A tryptophan on a β-strand, with charged residues and nonpolar side chains nearby, marked the binding site on YjcQ, a protein from Burkholderiales. The binder was a helical miniprotein of 81 residues.

Target sequence: MKRDWDLIRQQLTDIEEDRDVFVDIPKSPRWLDGETEAQYQEKIREYFATSNRICGHVELLAEAGYIEGIKIIRDSTGECHWAITTPRLTMTGHDLLDTMRSNSVWTAVKDIAKKKGIDLTFEVIKQLTGLALKQVVGS

Starting binder: SKELKEELVALAEKLAELMPDNEPAQSLAEVVKKGVKDDKLSEKELKQLMSNVRSIVRPYYSDEAYETGEKMMDVMDKLLA

Predicted complex (target, then binder):
Amino acid sequence: MKRDWDLIRQQLTDIEEDRDVFVDIPKSPRWLDGETEAQYQEKIREYFATSNRICGHVELLAEAGYIEGIKIIRDSTGECHWAITTPRLTMTGHDLLDTMRSNSVWTAVKDIAKKKGIDLTFEVIKQLTGLALKQVVGS
Amino acid sequence: SKELKEELVALAEKLAELMPDNEPAQSLAEVVKKGVKDDKLSEKELKQLMSNVRSIVRPYYSDEAYETGEKMMDVMDKLLA
């Protein structure tokens, strides 16, 4: 799974503001009367794609030490489950969010990275934030 | 109210009974019982419990488990009102 830095930014923001990071995960599709197997399997693929993307990023943030108080549990069927206790950003989670907090600065960071052909990492984001801030403030 | 909190406990225990092989459902029932006993179901805790219930019943297990989860959501919505 490739890191989606826009999703990471959204998840860190949601946790800081006590919002549910899992709100967009739907309930498991059911096979409805009149559906073909192909129609049902497409619904299942979309369900897992959404669930795995959201839960996978929350899991990465927890493993990296950016967040606490959320556990991702994977069962043998491929289902991701979550358990929320005391969700919060860690100090390093706050530091990461601070580098991408402004919409205009964050958009500029992405634009600079795209123009230079650079993949985003935390270190790259920190460096590009300084350049992006000069561009936004200088406008 | 006290009645809504008792109903929430009963529903959480029912969900755990319906899903005996589901550890999150077992843990949820214990958290709800302790939260009611200790009077520690703030707005924040209720919203977290609602998300945890969604996680448990999001995969289809049975119609009764799904309906129990929906009833729990309704009770917690009333507690938040």

All structures and outcomes here were computed by a model, and none was measured.

At the start, the binder's third helix lay across the target's Trp82, Ala83 and Ile84. Its Lys44, Arg54 and Arg58 formed salt bridges with the target's Asp18, Asp20 and Glu79, respectively. Each step made paired substitutions in the binder and was compared with the working design, the best so far. Only beneficial steps were carried forward.

In step 1, p.Arg58Lys + p.Pro59Asp was predicted to boost binding greatly and became the working design. Lys58 preserved arginine's salt bridge to target Glu79 and hydrogen bonds to target Tyr47 and the Cys80 backbone, with less surrounding packing. In the following loop, Asp59 hydrogen-bonded to target His81, which proline had only rested against, although it brought negative charge near target Asp75 and Glu79. Either substitution could have supplied the gain.

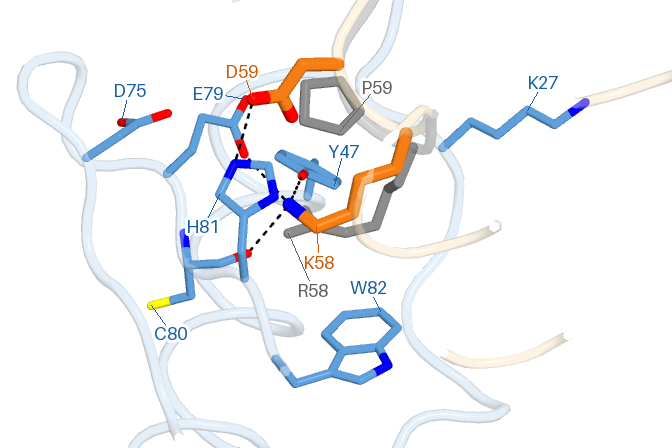
Substitutions p.Arg58Lys + p.Pro59Asp near target Tyr47, Glu79 and His81, with old side chains gray, new ones orange and target residues blue. Dashes in these pictures mark polar contacts in a single prediction; the text goes by what most predictions agree on, which may be fewer bonds.

Step 2, p.Lys58Arg + p.Asp63Leu, was predicted to be strongly deleterious. Arginine retained the salt bridge but lost lysine's contacts with target Ile25 and the Ser28 backbone. In helix 4, Leu63 made no lasting contact where aspartate had grazed target Arg30. Lysine may have fitted better, though the lost acid could also have mattered.

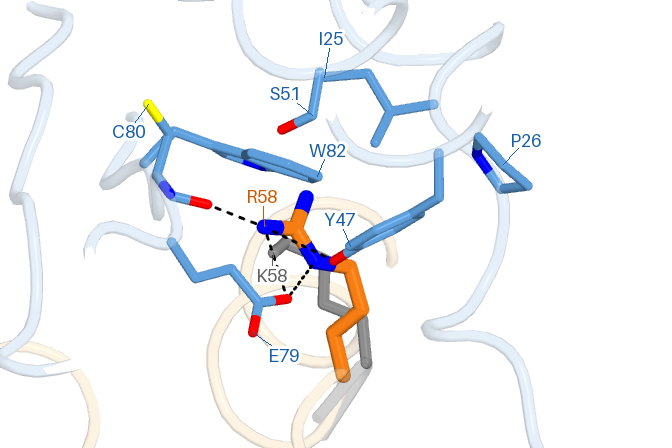
Substitution p.Lys58Arg among target Ile25, Tyr47, Glu79 and Trp82.

A large drop in binding was predicted for step 3, p.Asn52Lys + p.Asp63Asn. The model could not place this binder reliably, so its contacts were unknown. Asn52 had hydrogen-bonded to the backbone of target Ile84, a job for which a short amide plausibly suited better than a long, charged chain.

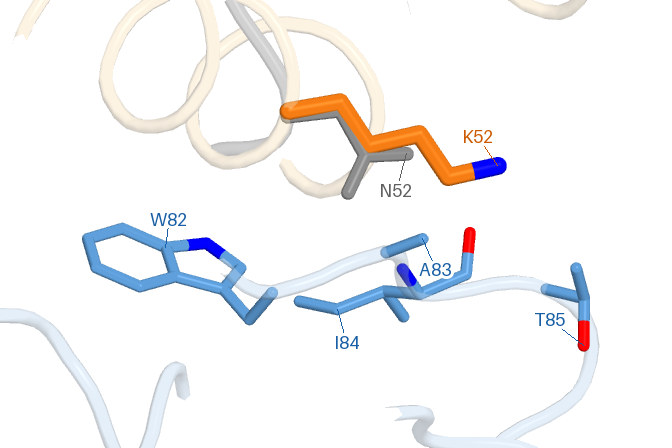
Substitution p.Asn52Lys, overlaid on the earlier pose beside target Ala83 and Ile84.

Step 4 introduced p.Pro24Ala + p.Val31Asn, which was predicted to be beneficial and was retained. Both lay in helix 2. Ala24 packed against target His81, whereas proline had only brushed target Ile73, and Asn31 came into faint contact with target Ile84 and Thr85. The binder's Glu23 also gained a salt bridge to target Lys71. Removing the rigid proline may have let this helix settle against the strands.

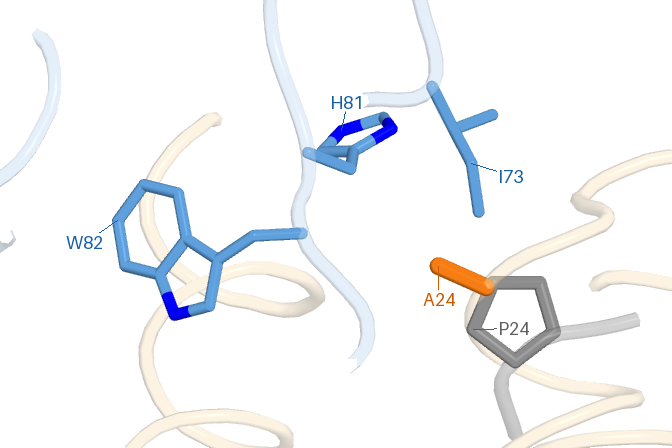
Substitution p.Pro24Ala near target Ile73 and His81.

Step 5, p.Arg54Met + p.Ile56Met, was predicted to diminish binding. Arg54 had paired with target Asp20 and donated hydrogen bonds to the backbone of target Phe22 and Ile25. Methionine could do neither, and Met56's added packing on target His81 apparently failed to compensate.

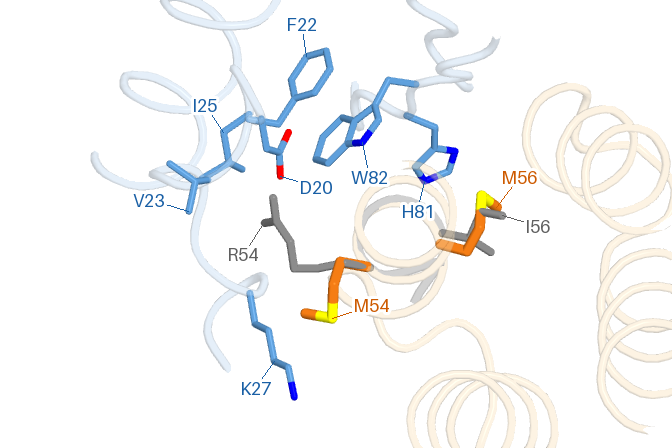
Substitutions p.Arg54Met + p.Ile56Met with target Asp20, Phe22, Ile25 and His81.

For step 6, p.Ser55Phe + p.Tyr66Ser, the prediction was strongly deleterious, and no dependable binding geometry emerged. Ser55 had sat against target Trp82 and hydrogen-bonded to its backbone, probably leaving too little room for a phenyl ring. Tyr66, which had bonded to target Lys27, was removed too.

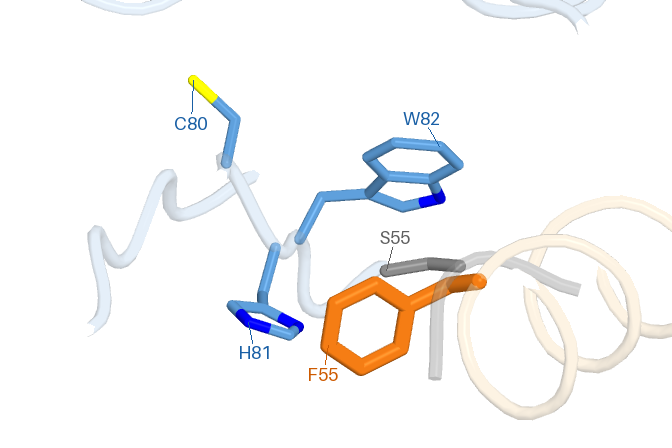
Substitution p.Ser55Phe beside target His81 and Trp82.

Step 7, p.Gln48Val + p.Lys58Trp, was predicted to diminish binding sharply. Val48 still packed against target Ile84 and Pro87, but Trp58 touched only target Lys27. The likelier cause was therefore the loss of lysine's salt bridge and hydrogen bonds, which a bulky, uncharged ring did not replace.

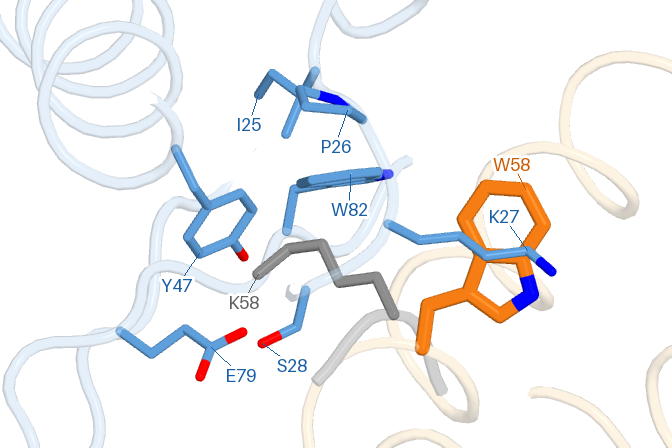
Substitution p.Lys58Trp among target Lys27, Tyr47, Glu79 and Trp82.

In step 8, p.Ser27Glu + p.Tyr66Glu was predicted to boost binding and joined the working design. Ser27 had scarcely reached target Ala83, but glutamate packed against it and formed a salt bridge with target Lys71. Glu66 traded tyrosine's hydrogen bond to target Lys27 for a salt bridge with target Arg30. Matching acids to basic residues on both flanks offered a plausible explanation.

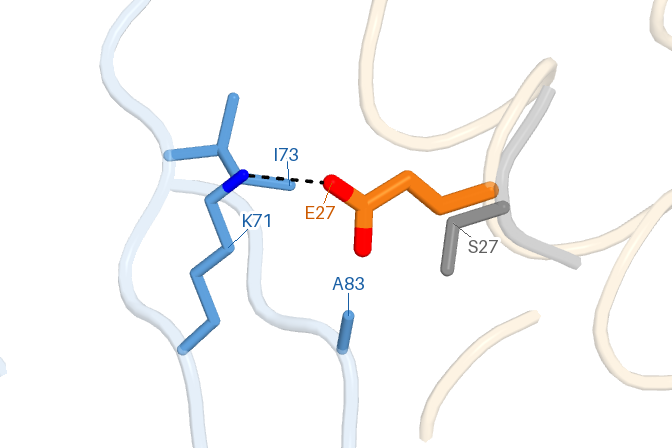
Substitution p.Ser27Glu with target Lys71, Ile73 and Ala83.

Step 9, p.Tyr60Glu + p.Glu66Lys, was predicted to be deleterious. Tyr60 had leaned on target Arg30, whereas Glu60 sat near the like-charged target Glu79. The charge reversal at binder position 66 also broke the bridge to target Arg30, so poorer charge matching probably contributed.

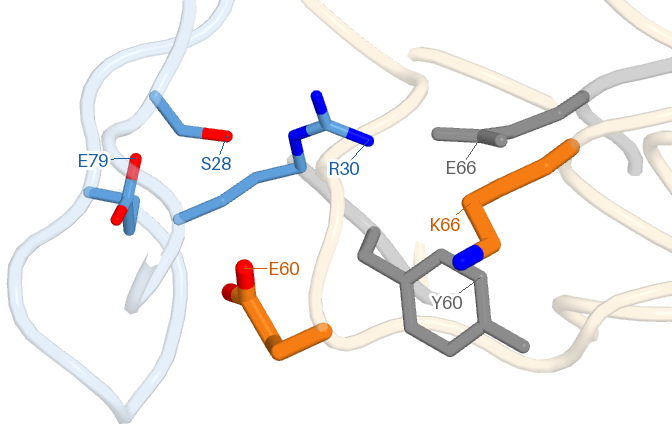
Substitutions p.Tyr60Glu + p.Glu66Lys near target Arg30 and Glu79.

Binding was predicted to fall steeply in step 10, with p.Lys44Asp + p.Lys58Arg. Asp44 replaced a salt bridge to target Asp18 with likely repulsion. Arg58 reproduced lysine's contacts this time, although neighboring Asp59 lost its bond to target His81. The charge reversal was the clearer suspect, but arginine was not ruled out.

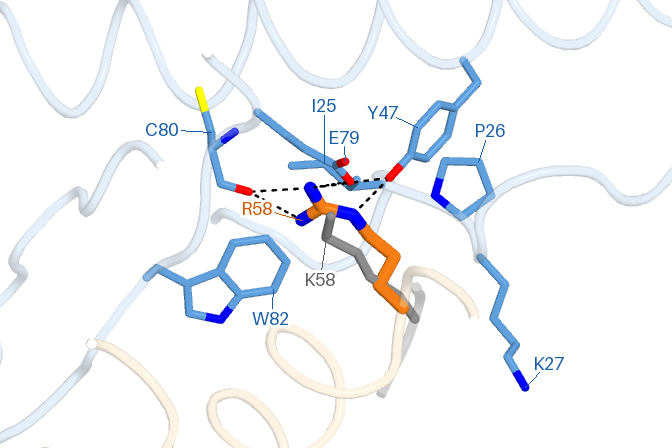
Substitution p.Lys58Arg with target Ile25, Pro26, Tyr47 and Glu79.

Step 11, p.Glu23Asn + p.Ser51Thr, was predicted to diminish binding. Shorter, neutral Asn23 lost the salt bridge to target Lys71 and hardly reached target Ile73. Thr51 kept serine's bonds to target Asp20 and the Trp82 backbone and added packing on target Ile84, but lost another hydrogen bond to that tryptophan. Either loss could have counted.

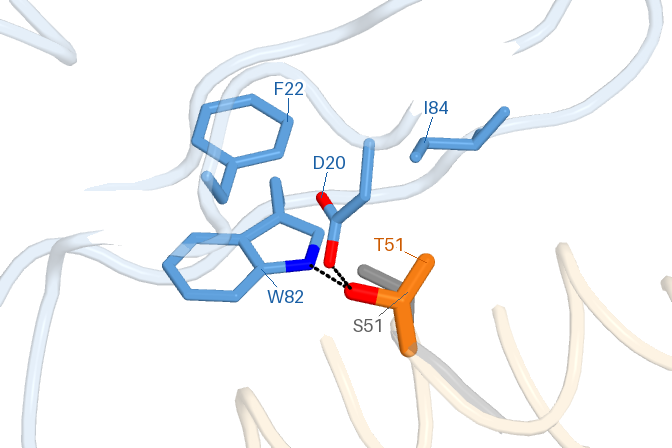
Substitution p.Ser51Thr among target Asp20, Trp82 and Ile84.

In step 12, p.Asn52Gln + p.Lys58Glu was predicted to be severely deleterious, leaving the binder's placement uncertain. Glu58 would have faced target Glu79 with the same charge and could not have donated lysine's hydrogen bonds. The longer Gln52 might also have missed the backbone of target Ile84.

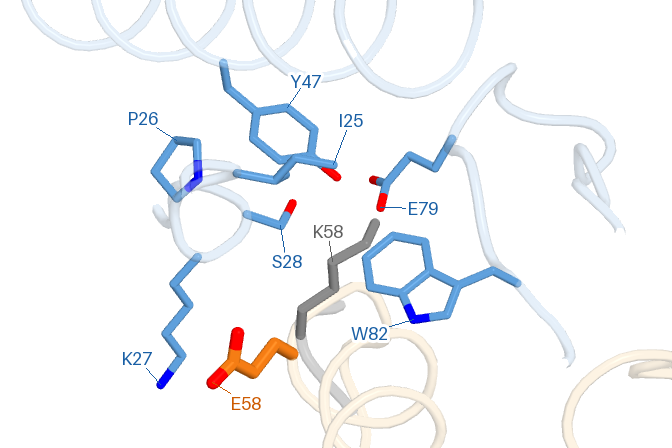
Substitution p.Lys58Glu near target Tyr47, Glu79 and Trp82.

Step 13, p.Glu23Gln + p.Asn52Tyr, was predicted to be deleterious. Gln23 kept glutamate's packing on target Ile73 but not its salt bridge. Tyr52 spread over target Trp82, Ala83 and Ile84 while giving up asparagine's bond to the backbone. Extra packing seemingly did not repay these polar losses.

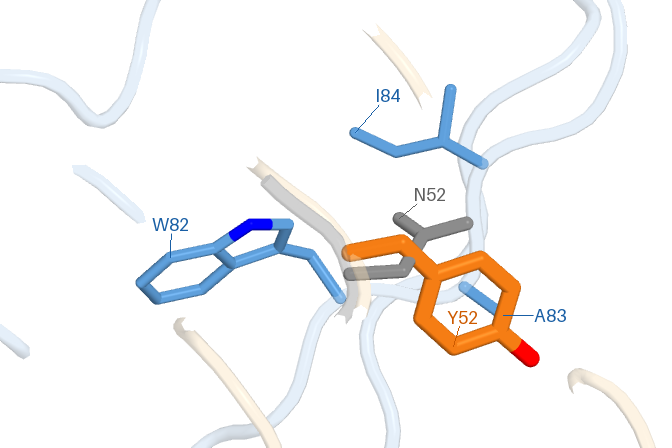
Substitution p.Asn52Tyr against target Trp82, Ala83 and Ile84.

Step 14, p.Ser55Thr + p.Ile56Leu, was predicted to be neutral and was not retained. Threonine preserved the hydrogen bond to the target's Trp82 backbone and also packed on target His81, suggesting room for an extra methyl group. Leu56 lost only a marginal contact with that histidine.

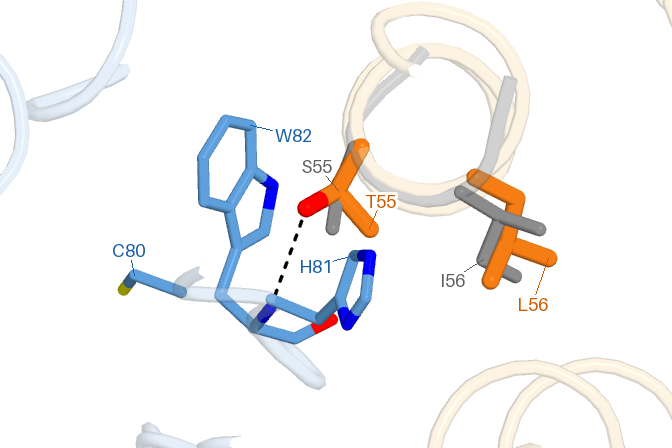
Substitutions p.Ser55Thr + p.Ile56Leu beside target His81 and Trp82.

Weaker binding was predicted for step 15, p.Glu27Asp + p.Gln48Met. Asp27 still paired with target Lys71 but no longer packed against it or target Ala83, while Met48 kept glutamine's contacts. Glutamate's extra length may thus have mattered along with its charge.

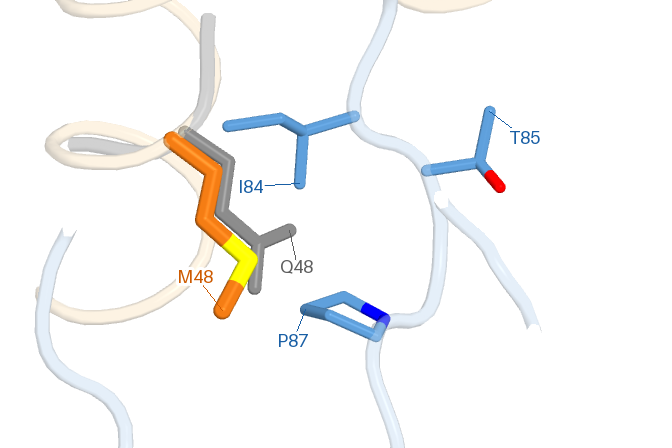
Substitution p.Gln48Met near target Ile84 and Pro87.

Step 16, p.Ala24Lys + p.Gln48Lys, was predicted to diminish binding. Lys48 gained a hydrogen bond to the target's Thr85 backbone. Lys24, however, left target His81 for target Ile73 and Ala83, and both Glu23 and Glu27 lost their bridges to target Lys71. A long, positive side chain may have disturbed that acidic pair.

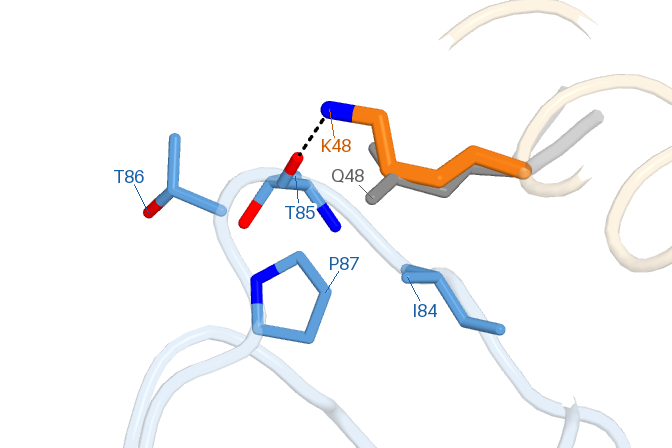
Substitution p.Gln48Lys near target Ile84, Thr85 and Pro87.

In step 17, p.Asn22Lys + p.Asp59Glu was predicted to leave binding essentially unchanged. Loop residue Lys22 formed a salt bridge with target Asp75, where asparagine had only skimmed target His81. Glu59 lost aspartate's bond to that histidine and stayed near the target's acids, so gain and loss may have cancelled.

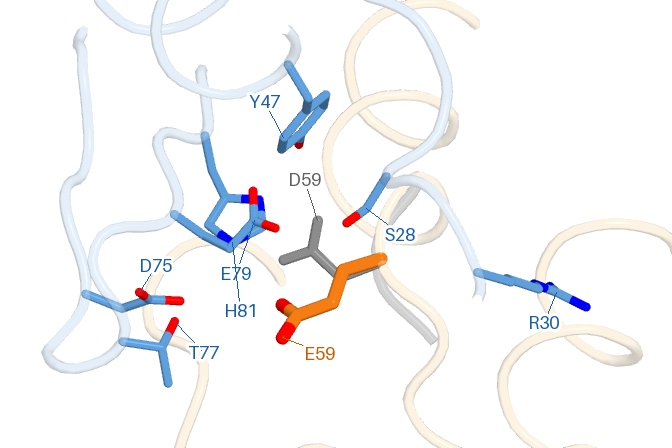
Substitution p.Asp59Glu among target Asp75, Glu79 and His81.

Step 18, p.Asn31Glu + p.Asp59Asn, was predicted to be neutral. Glu31 packed on target Thr85, which asparagine had merely brushed. Asn59 removed the like-charge pairing and hydrogen-bonded to target Tyr47 and Glu79 instead of target His81. An acid therefore seemed unnecessary at this loop position.

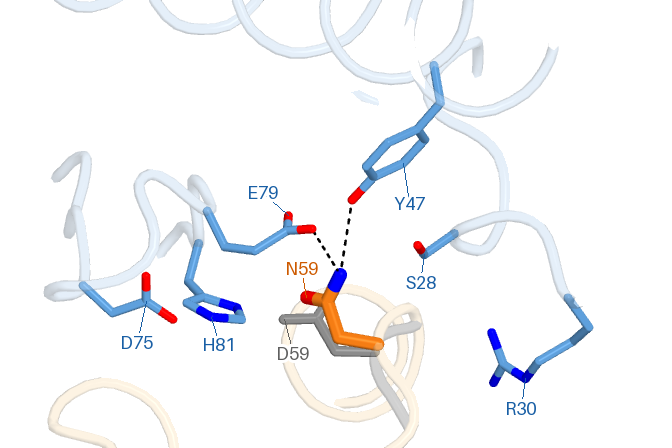
Substitution p.Asp59Asn among target Tyr47, Glu79 and His81.

The best design overall came from step 8 and carried p.Pro24Ala + p.Ser27Glu + p.Val31Asn + p.Arg58Lys + p.Pro59Asp + p.Tyr66Glu. It was predicted to bind far better than the starting design, with a confidently modelled interface.

Final binder: SKELKEELVALAEKLAELMPDNEAAQELAENVKKGVKDDKLSEKELKQLMSNVRSIVKDYYSDEAEETGEKMMDVMDKLLA

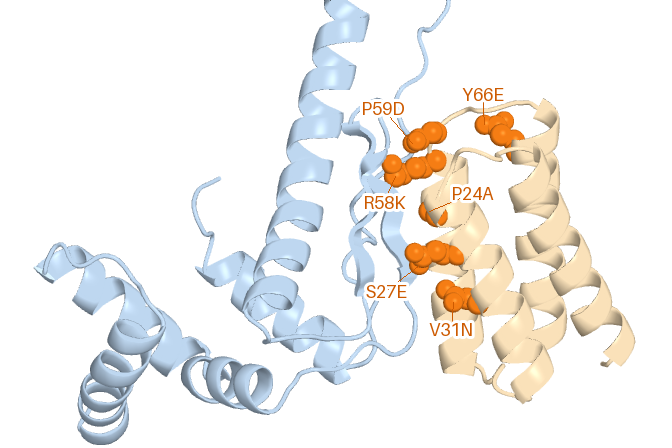
The final complex, with the target pale blue, the binder pale orange and side chains that differ from the start as orange spheres.

Because substitutions came in pairs, individual preferences remained inferences. Along helix 3, the predictions favored Lys44, Arg54 and Lys58 facing the target's Asp18, Asp20 and Glu79. Near target Trp82 and Ile84, they favored compact hydrogen-bonding side chains: Ser51, Asn52, and serine or threonine at binder position 55. Gln48 packed on target Ile84 and Pro87, and binder position 59 tolerated aspartate, glutamate or asparagine.

On the flanks, the predictions favored Glu23 and Glu27 around target Lys71, with small Ala24 between them, and Tyr60 and Glu66 against target Arg30. They disfavored reversing or removing these paired charges, shortening the glutamates of helix 2, and placing aromatic rings at binder positions 52, 55 or 58, where smaller side chains bonded to the target's backbone.